A small helical binder has to solve two chemical problems at this site. It must cover a helix and a loop bearing exposed nonpolar side chains, and it must accommodate the serines, threonines and charged groups around them, which give up water when buried. The target is a UspA domain-containing protein from Mangrovactinospora gilvigrisea, and the binder has 63 residues. All structures and binding effects here come from computer prediction, not from measurement.

Target sequence: MLVVGMDGSDSSMRAAAYAGGMARRQRARIVAVYVRPLAPRWPTTAVAVAGYEQASGELAEQLIAEIRAGARRLGFHNWEFRVERGDPYTEICRIADELRADGVYVGSSTQAQRRVVGTALGASSLTLRLVRTGRWPVTVVP

Starting binder: SEMREELEQARKQGNKPLLVTQIALFGETGKDVELVEKIIEAYLSDDEEFKKLLDEFFDKYLN

A model of the two together, with the target as the first chain:
Amino acid sequence: MLVVGMDGSDSSMRAAAYAGGMARRQRARIVAVYVRPLAPRWPTTAVAVAGYEQASGELAEQLIAEIRAGARRLGFHNWEFRVERGDPYTEICRIADELRADGVYVGSSTQAQRRVVGTALGASSLTLRLVRTGRWPVTVVP
Amino acid sequence: SEMREELEQARKQGNKPLLVTQIALFGETGKDVELVEKIIEAYLSDDEEFKKLLDEFFDKYLN
């Protein structure tokens, strides 16, 4: 079981391709995950919120289509795509835990949205947080 | 600088959904929220205005 974090970046697409090659050779399952951020709290207009929601929904559809096309070219069927909402780190960890993942794959440019909590501490990057959690091997693809 | 590279690549590819989601993340810095809102709103309705505002954004922050 391999989990791939997607955000639409070229490096995340390369991470998916690398994980696909590994999964095919190992006869493993892939779950690719796009985590839509919660609606931004700074936009105050309904139109801006609608534009964001439409764009992130269209990005999810684009990523699914790209993964499906790549899997079809490889003849690889043991895959699933999930769209989640929330914090990328939290959601990827939850899914990797649920699925008993053997590894997590992310692109080098895939970064967690920094979050200011009540203590005013910034969050580390997605990659750094996943490695520090220490529960899964993390592969970072440039 | 990683955000810069991703935005430049998305613009070259004409990937508007990716651009909008990345620009929304820039808005969380609190810098120029008004411009970010206008870009996101133009995405829904006015392709020419979207391109113009995007040029302004790149000139201001990605130079």
């Amino acid at each position: 079981m391999l989990v791939v974090g997607m955000d639409g970046s070229d490096s995340s697409m390369r991470a998916a391709a690398y994980a696909g090659g590994m999964a095919r050779r190992q006869r493993a399952r892939i779950v690719a995950v796009y985590v839509r951020p919660l609606a931004p709290r700074w936009p105050t207009t309904a139109v801006a919120v609608a534009g964001y929601e439409q764009a992130s929904g269209e990005l999810a559809e684009q990523l699914i289509a790209e993964i499906r096309a790549g899997a079809r070219r490889l003849g690889f069927h043991n895959w699933e795509f999930r769209v989640e909402r929330g914090d990328p780190y939290t959601e990827i960890c939850r899914i990797a835990d649920e699925l008993r993942a053997d590894g997590v794959y992310v692109g080098s440019s895939t970064q967690a949205q920094r979050r200011v909590v009540g203590t005013a501490l910034g969050a580390s990057s997605l990659t750094l947080r996943l490695v520090r959690t220490g529960r899964w091997p993390v592969t970072v693809v440039p | 600088s990683e955000m810069r590279e991703e935005l430049e690549q998305a613009r070259k590819q004409g990937n508007k959904p990716l651009l909008v989601t990345q620009i929304a993340l820039f808005g969380e810095t609190g810098k120029d929220v008004e411009l970010v809102e206008k870009i996101i709103e133009a995405y829904l309705s006015d392709d020419e205005e979207f391109k113009k505002l995007l040029d302004e954004f790149f000139d201001k922050y990605l130079n």

In the starting model, the binder's second and third helices lie against the target helix spanning Val47 to Gln62 and the target loop carrying Trp42. Its first helix reaches target Ser9, Asp10 and Ser109. Each trial alters the current lead, initially this design, and its substitutions are carried forward only if it ranks higher.

The first trial, P17K+E37D, ranks lower. In the binder's second helix, Lys17 loses the contact proline made with target Ala55. In the third, the shorter Asp37 hydrogen-bonds to target Trp42 and Thr44 but no longer packs against Pro43. Neighbouring binder residues also lose contacts, suggesting a looser fit along the target helix.

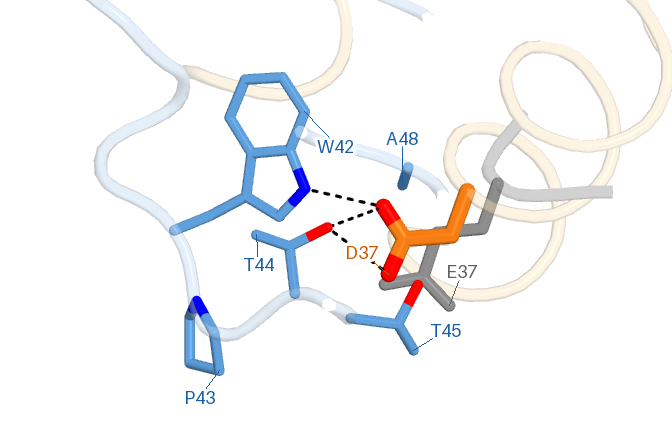
E37D near target Trp42, Pro43, Thr44 and Ala48, with the old side chain gray, the new one orange and target residues blue. The close-ups each come from a single predicted structure, whose polar contacts are dashed; the text counts only contacts that most of the models share.

I40L+L44D, both in the third helix, leaves the ranking about level. Leu40 preserves most of isoleucine's nonpolar packing, against target Trp42, Ala48 and Tyr52. Asp44 gives up target Ala50 and Gly51 and sits near the like-charged Glu58, which is surprisingly well tolerated.

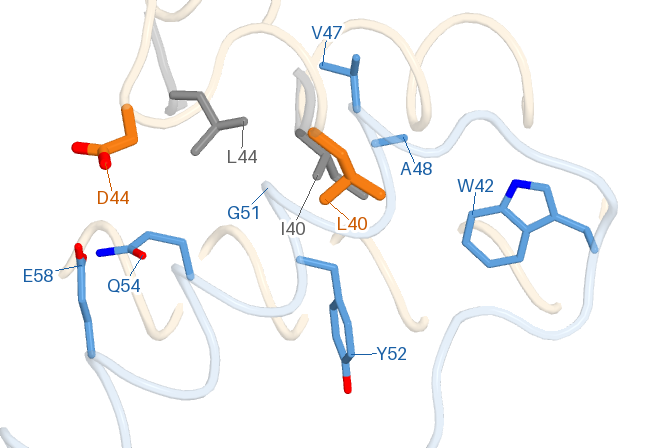
I40L and L44D with target Trp42, Ala48, Tyr52, Gln54 and Glu58.

With N15Y+L25H+E28I+Y43H, the design ranks far lower. No reliable binding arrangement emerges, so only the old contacts offer clues. Binder Tyr43 had hydrogen-bonded to target Glu58, while Leu25 and Glu28 had rested on target Gln113 and Trp42. Disturbing any of these could be responsible.

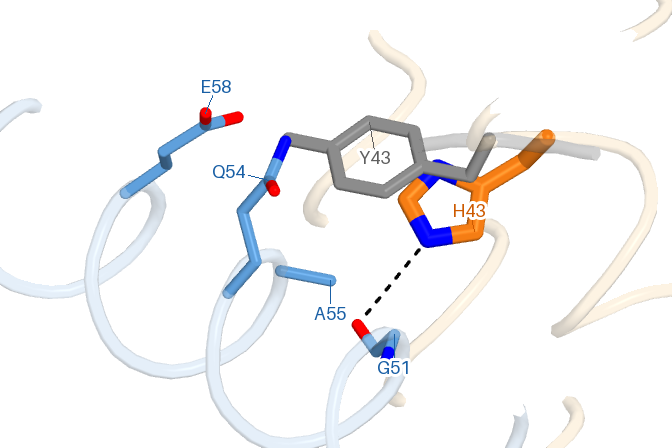
Y43H beside target Gln54, Ala55 and Glu58.

E2F+E6D+P17L+E28Y falls far below the current lead, and the model cannot place the binder with certainty. The changes affect Glu6, which hydrogen-bonded to target Ser109, Pro17 on the target helix, and Glu28 on target Trp42. Their effects cannot be separated.

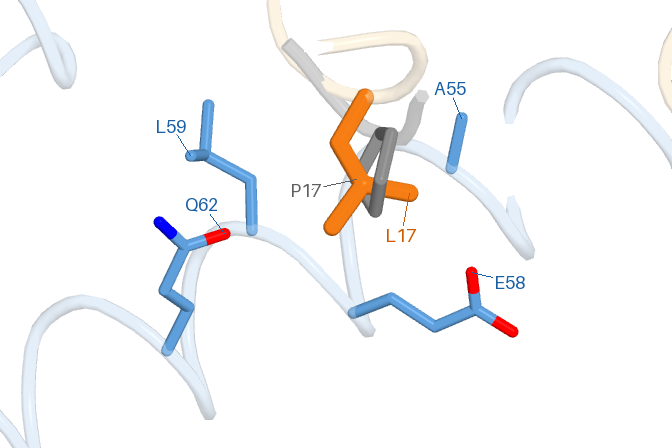
P17L beside target Ala55, Glu58 and Leu59.

Q9E+E37K+E41R+Y43F ranks lower. Binder Arg41 loses glutamate's hydrogen bond to target Thr45, and Phe43 lacks the hydroxyl that bonded to target Glu58. Lys37 reaches the backbone of target Pro43, while Glu9 makes no lasting contact. The missing hydrogen bonds are a plausible cost.

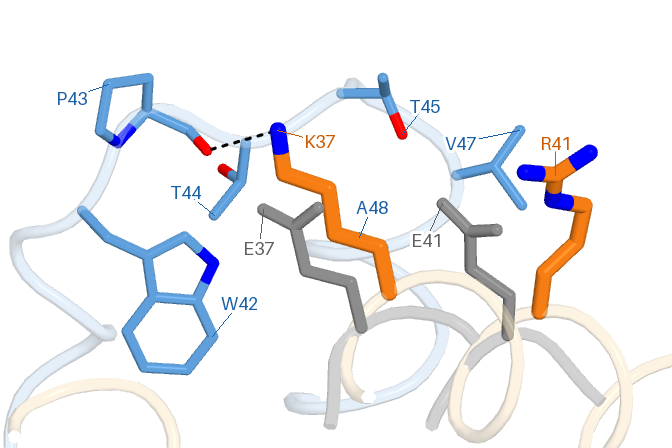
E37K and E41R near target Trp42, Pro43, Thr44, Thr45 and Val47.

For N15S+V20L+T21E+L44V, the rank is lower. Binder Ser15 and Glu21 gain hydrogen bonds to target Gln62 and Tyr34, and Leu20 stays on target Ala55. However, position 21 stops packing against target Ala55 and Ser56, and Val44 loses Ala50. Putting a charge on this largely nonpolar face may cost more than the bonds repay.

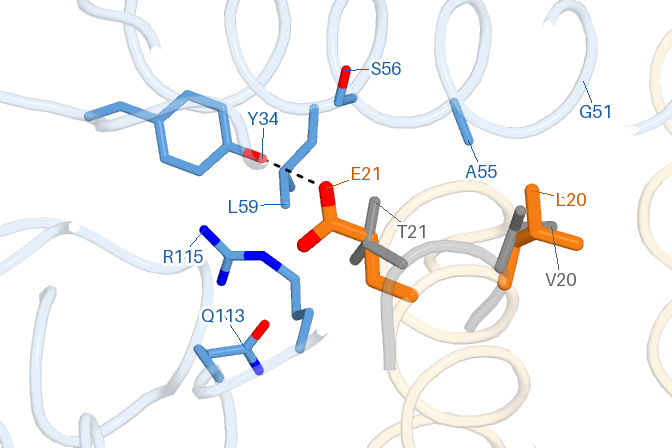
T21E and V20L with target Tyr34, Ala55, Ser56 and Leu59.

Q9S+S45N ranks higher and becomes the current lead. In the first helix, glutamine only grazed target Asp10, whereas the binder's new Ser9 hydrogen-bonds to it, a natural pairing of hydroxyl and carboxylate. Binder Asn45 just brushes target Val47. The serine is the likelier contributor, though binder Asn15 and Thr21 also gain contacts.

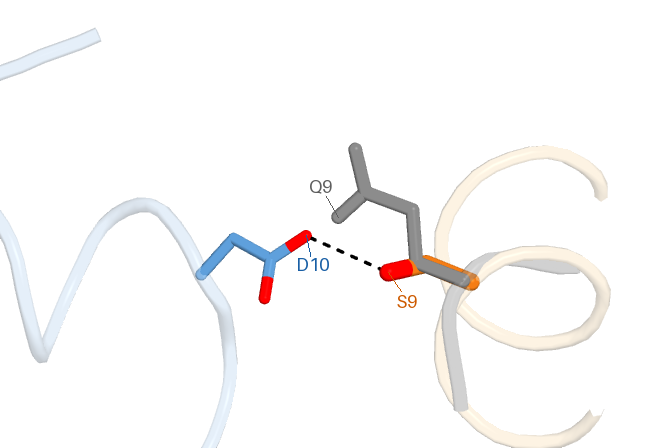
Q9S next to target Asp10.

The trial of E6N+E37F+E41Y+L44F ranks far lower, with no dependable placement of the binder. Aromatic rings replace the third-helix glutamates that hydrogen-bonded to target Thr44 and Thr45, along with the nearby leucine. Crowding and lost polar partners are possible causes, and the role of binder Asn6 cannot be judged.

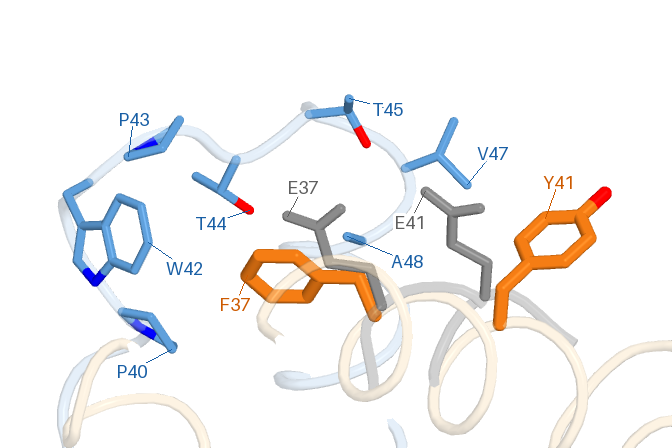
E37F and E41Y near target Trp42, Thr44, Thr45 and Ala48.

T21M+L25Q+E37S+L44K moves the design higher, and all four substitutions enter the current lead. Flexible, nonpolar Met21 keeps threonine's contacts with target Tyr52, Ala55, Ser56 and Leu59 and extends to Pro37. Binder Gln25 hydrogen-bonds to target Arg114, and Ser37 to target Trp42 and Thr44. Lys44 trades some packing for a salt bridge with target Glu58. Each is chemically sensible, but none can be credited alone.

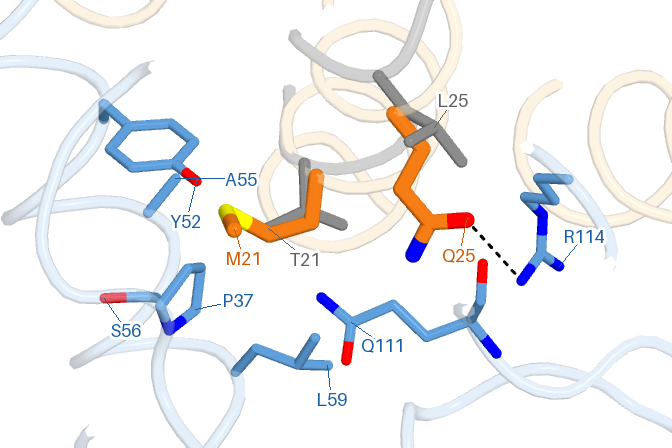
T21M and L25Q with target Pro37, Tyr52, Leu59, Gln111 and Arg114.

E2T+V20I+G27I+K44Y comes out lower. The shorter binder Thr2 loses glutamate's hydrogen bond to target Ser108, and Tyr44 replaces the salt bridge to target Glu58 with packing against Gly51. Neither isoleucine finds a new partner, so the added bulk seems to offer little in return.

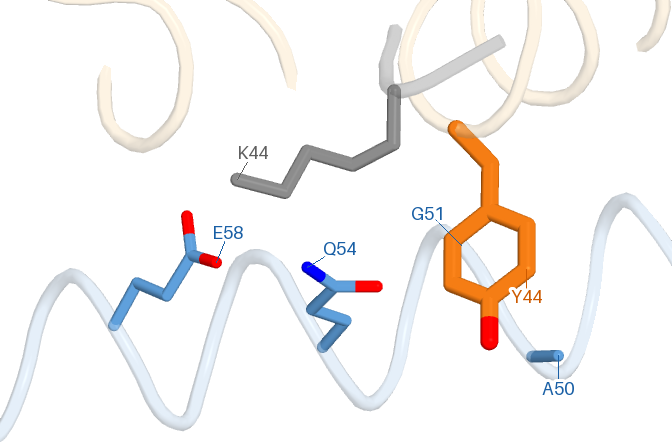
K44Y beside target Gly51, Gln54 and Glu58.

E6Y+K44L also ranks lower. Binder Glu6 had hydrogen-bonded to target Ser109 and to the backbone of Asp10 and Ser11, whereas tyrosine simply rests on target Gln113. Leu44 recovers its original packing but loses the salt bridge. Both substitutions exchange polar interactions for nonpolar ones, which may explain the drop.

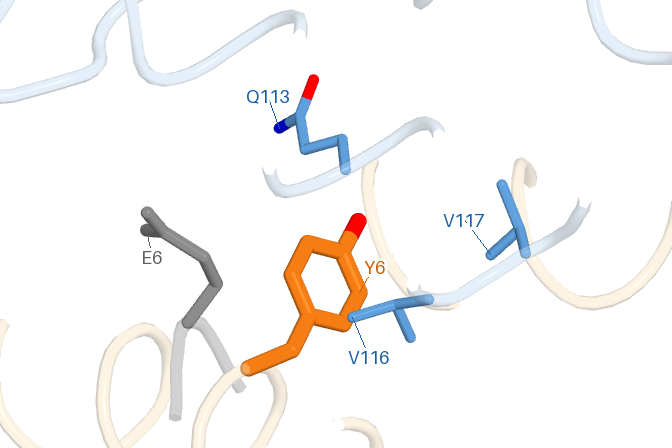
E6Y near target Gln113, Val116 and Val117, with the old binder superimposed on the new pose.

A lower rank follows E6K+I40S. Binder Lys6 makes no sustained contact despite the acidic target residues nearby, and the binder's Ser9 loses its bond to target Asp10. Small, polar Ser40 keeps target Ala48 but no longer covers Trp42, Gly51 or Tyr52, probably leaving the nonpolar centre underfilled.

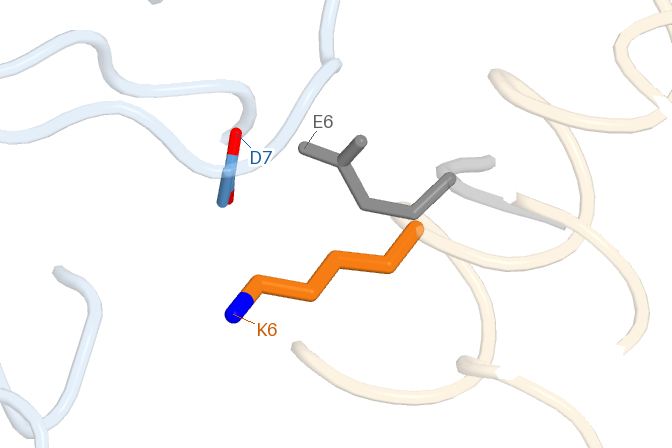
E6K near target Asp7, with the old binder superimposed on the new pose.

M21P+E41K ranks far lower. Binder Pro21 only skims the surface that methionine covered, and a proline inside a helix can distort it because it has no backbone NH. Lys41, like arginine earlier, loses the hydrogen bond to target Thr45. Either change could matter.

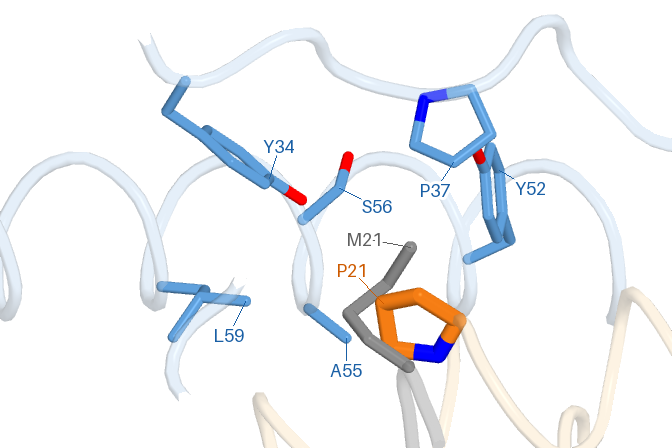
M21P facing target Pro37, Tyr52, Ala55, Ser56 and Leu59.

With P17H+E41R, the rank is far lower and the binder shifts on the target. His17 loses target Ala55, as lysine did, and Arg41 again misses target Thr45. Binder Tyr43 also loses its bond to target Glu58. Compact Pro17 and acidic Glu41 may help hold the helices in place.

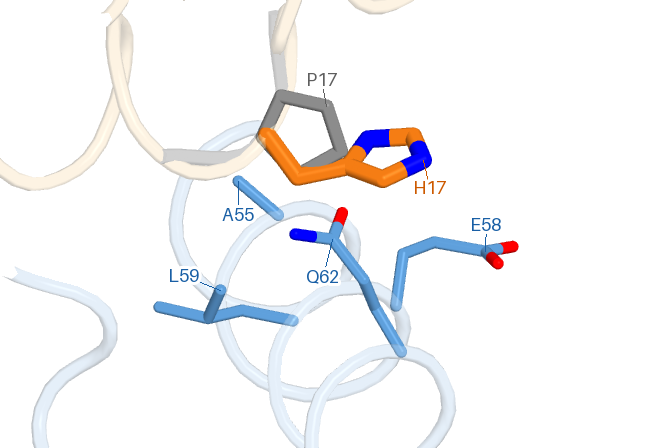
P17H beside target Ala55, Glu58 and Leu59.

N15K+Q25K+E28Q+I40R ranks far below the current lead. Binder Lys15 and Lys25 form salt bridges with target Glu66 and Asp7, but Gln28 gives up both a bridge to target Arg41 and packing on Trp42. Binder Arg40 also leaves that tryptophan and brings charge into a nonpolar patch. The new ion pairs apparently cannot offset these changes.

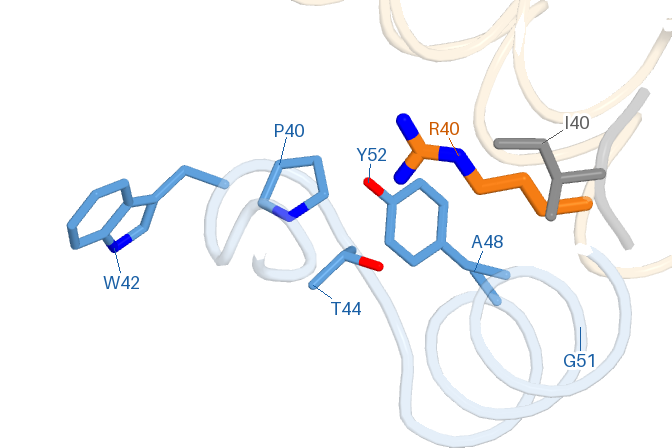
I40R among target Pro40, Trp42, Ala48 and Tyr52.

Q13K+V33F makes little difference to the rank. Binder Lys13 forms a salt bridge with target Asp10, and Phe33 extends valine's contact with target Trp42 to Pro43. Both look favorable, so the contacts do not explain the flat result.

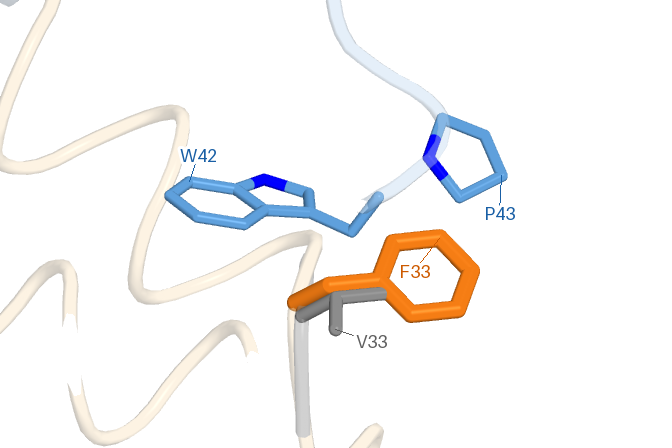
V33F against target Trp42 and Pro43.

Q22E+E28M, both in the second helix, places lower. Glu22 gains a salt bridge to target Arg114, while Met28 stays on target Trp42 but loses the bridge to Arg41. Binder Glu6 and Ser37 also lose contacts. The result suggests that one ion pair is not interchangeable with another.

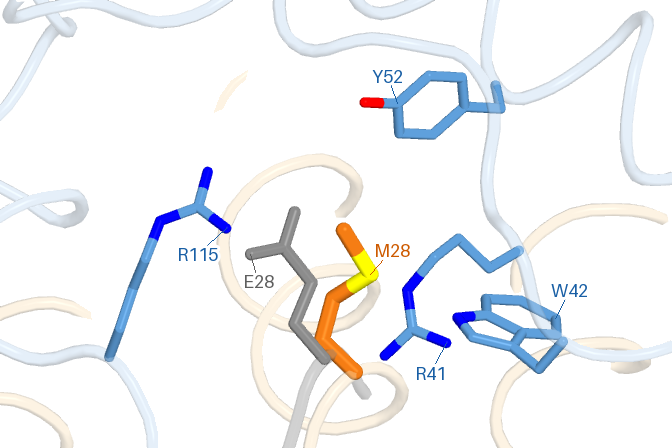
E28M beside target Arg41 and Trp42.

E6N+D47P ranks higher and is carried forward. Binder Asn6 hydrogen-bonds to the side chain and backbone of target Ser109 without placing a negative charge near Asp10, which may outweigh the bonds glutamate made. Pro47, in the binder's fourth helix, has no stable target contact but could act indirectly. Binder Lys44 exchanges its salt bridge for a hydrogen bond to target Gln54, so that bridge appears dispensable. Asn6 also appeared in a far lower-ranked combination, which shows how little a group's outcome says about one member.

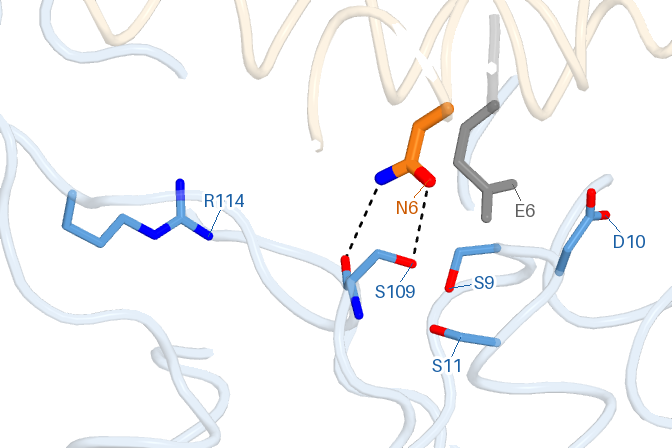
E6N with target Ser9, Asp10, Ser11 and Ser109.

This design is the best overall. It carries E6N+Q9S+T21M+L25Q+E37S+L44K+S45N+D47P, ranks far higher than the start and has a confidently predicted interface.

Final binder: SEMRENLESARKQGNKPLLVMQIAQFGETGKDVELVSKIIEAYKNDPEEFKKLLDEFFDKYLN

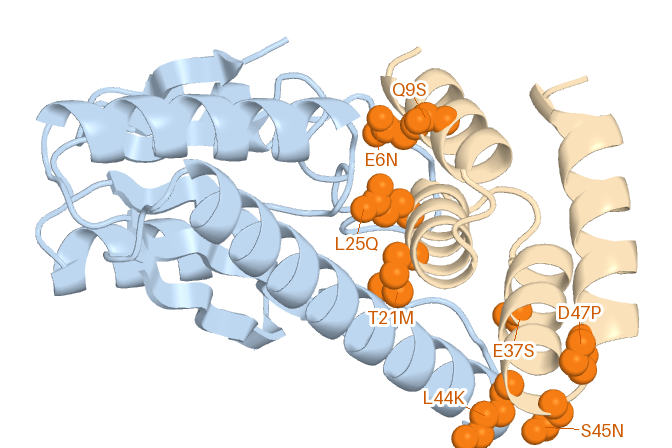
The final complex, with the target pale blue, the binder pale orange and side chains that differ from the start as orange spheres.

The predictions favor a nonpolar centre with well-placed polar groups around it, although every trial combines substitutions and single-position preferences remain inferences. Binder Pro17, Leu18, Val20 and Met21 cover the target surface around Ala55 and Leu59, where a compact residue at 17 and a long, nonpolar one at 21 seem to fit. Target Trp42 is surrounded by binder Glu28, Val33, Val36 and Ile40. Position 40 appears to need an aliphatic side chain such as isoleucine or leucine.

At the edges, the predictions favor neutral hydrogen-bonding residues: binder Asn6 for target Ser109, binder Ser9 for target Asp10, and binder Ser37 for target Trp42 and Thr44. They also favor retaining binder Glu28, Glu41 for target Thr45, and Tyr43 for target Glu58. Position 44 is more permissive, with lysine in the best design.

The changes to avoid, judging by the lower-ranked combinations, are charge or proline at binder position 21, serine or arginine at 40, basic residues at 41, tyrosine or lysine at 6, and several new aromatic rings at once. An extra salt bridge is not in itself a sign of tighter predicted binding.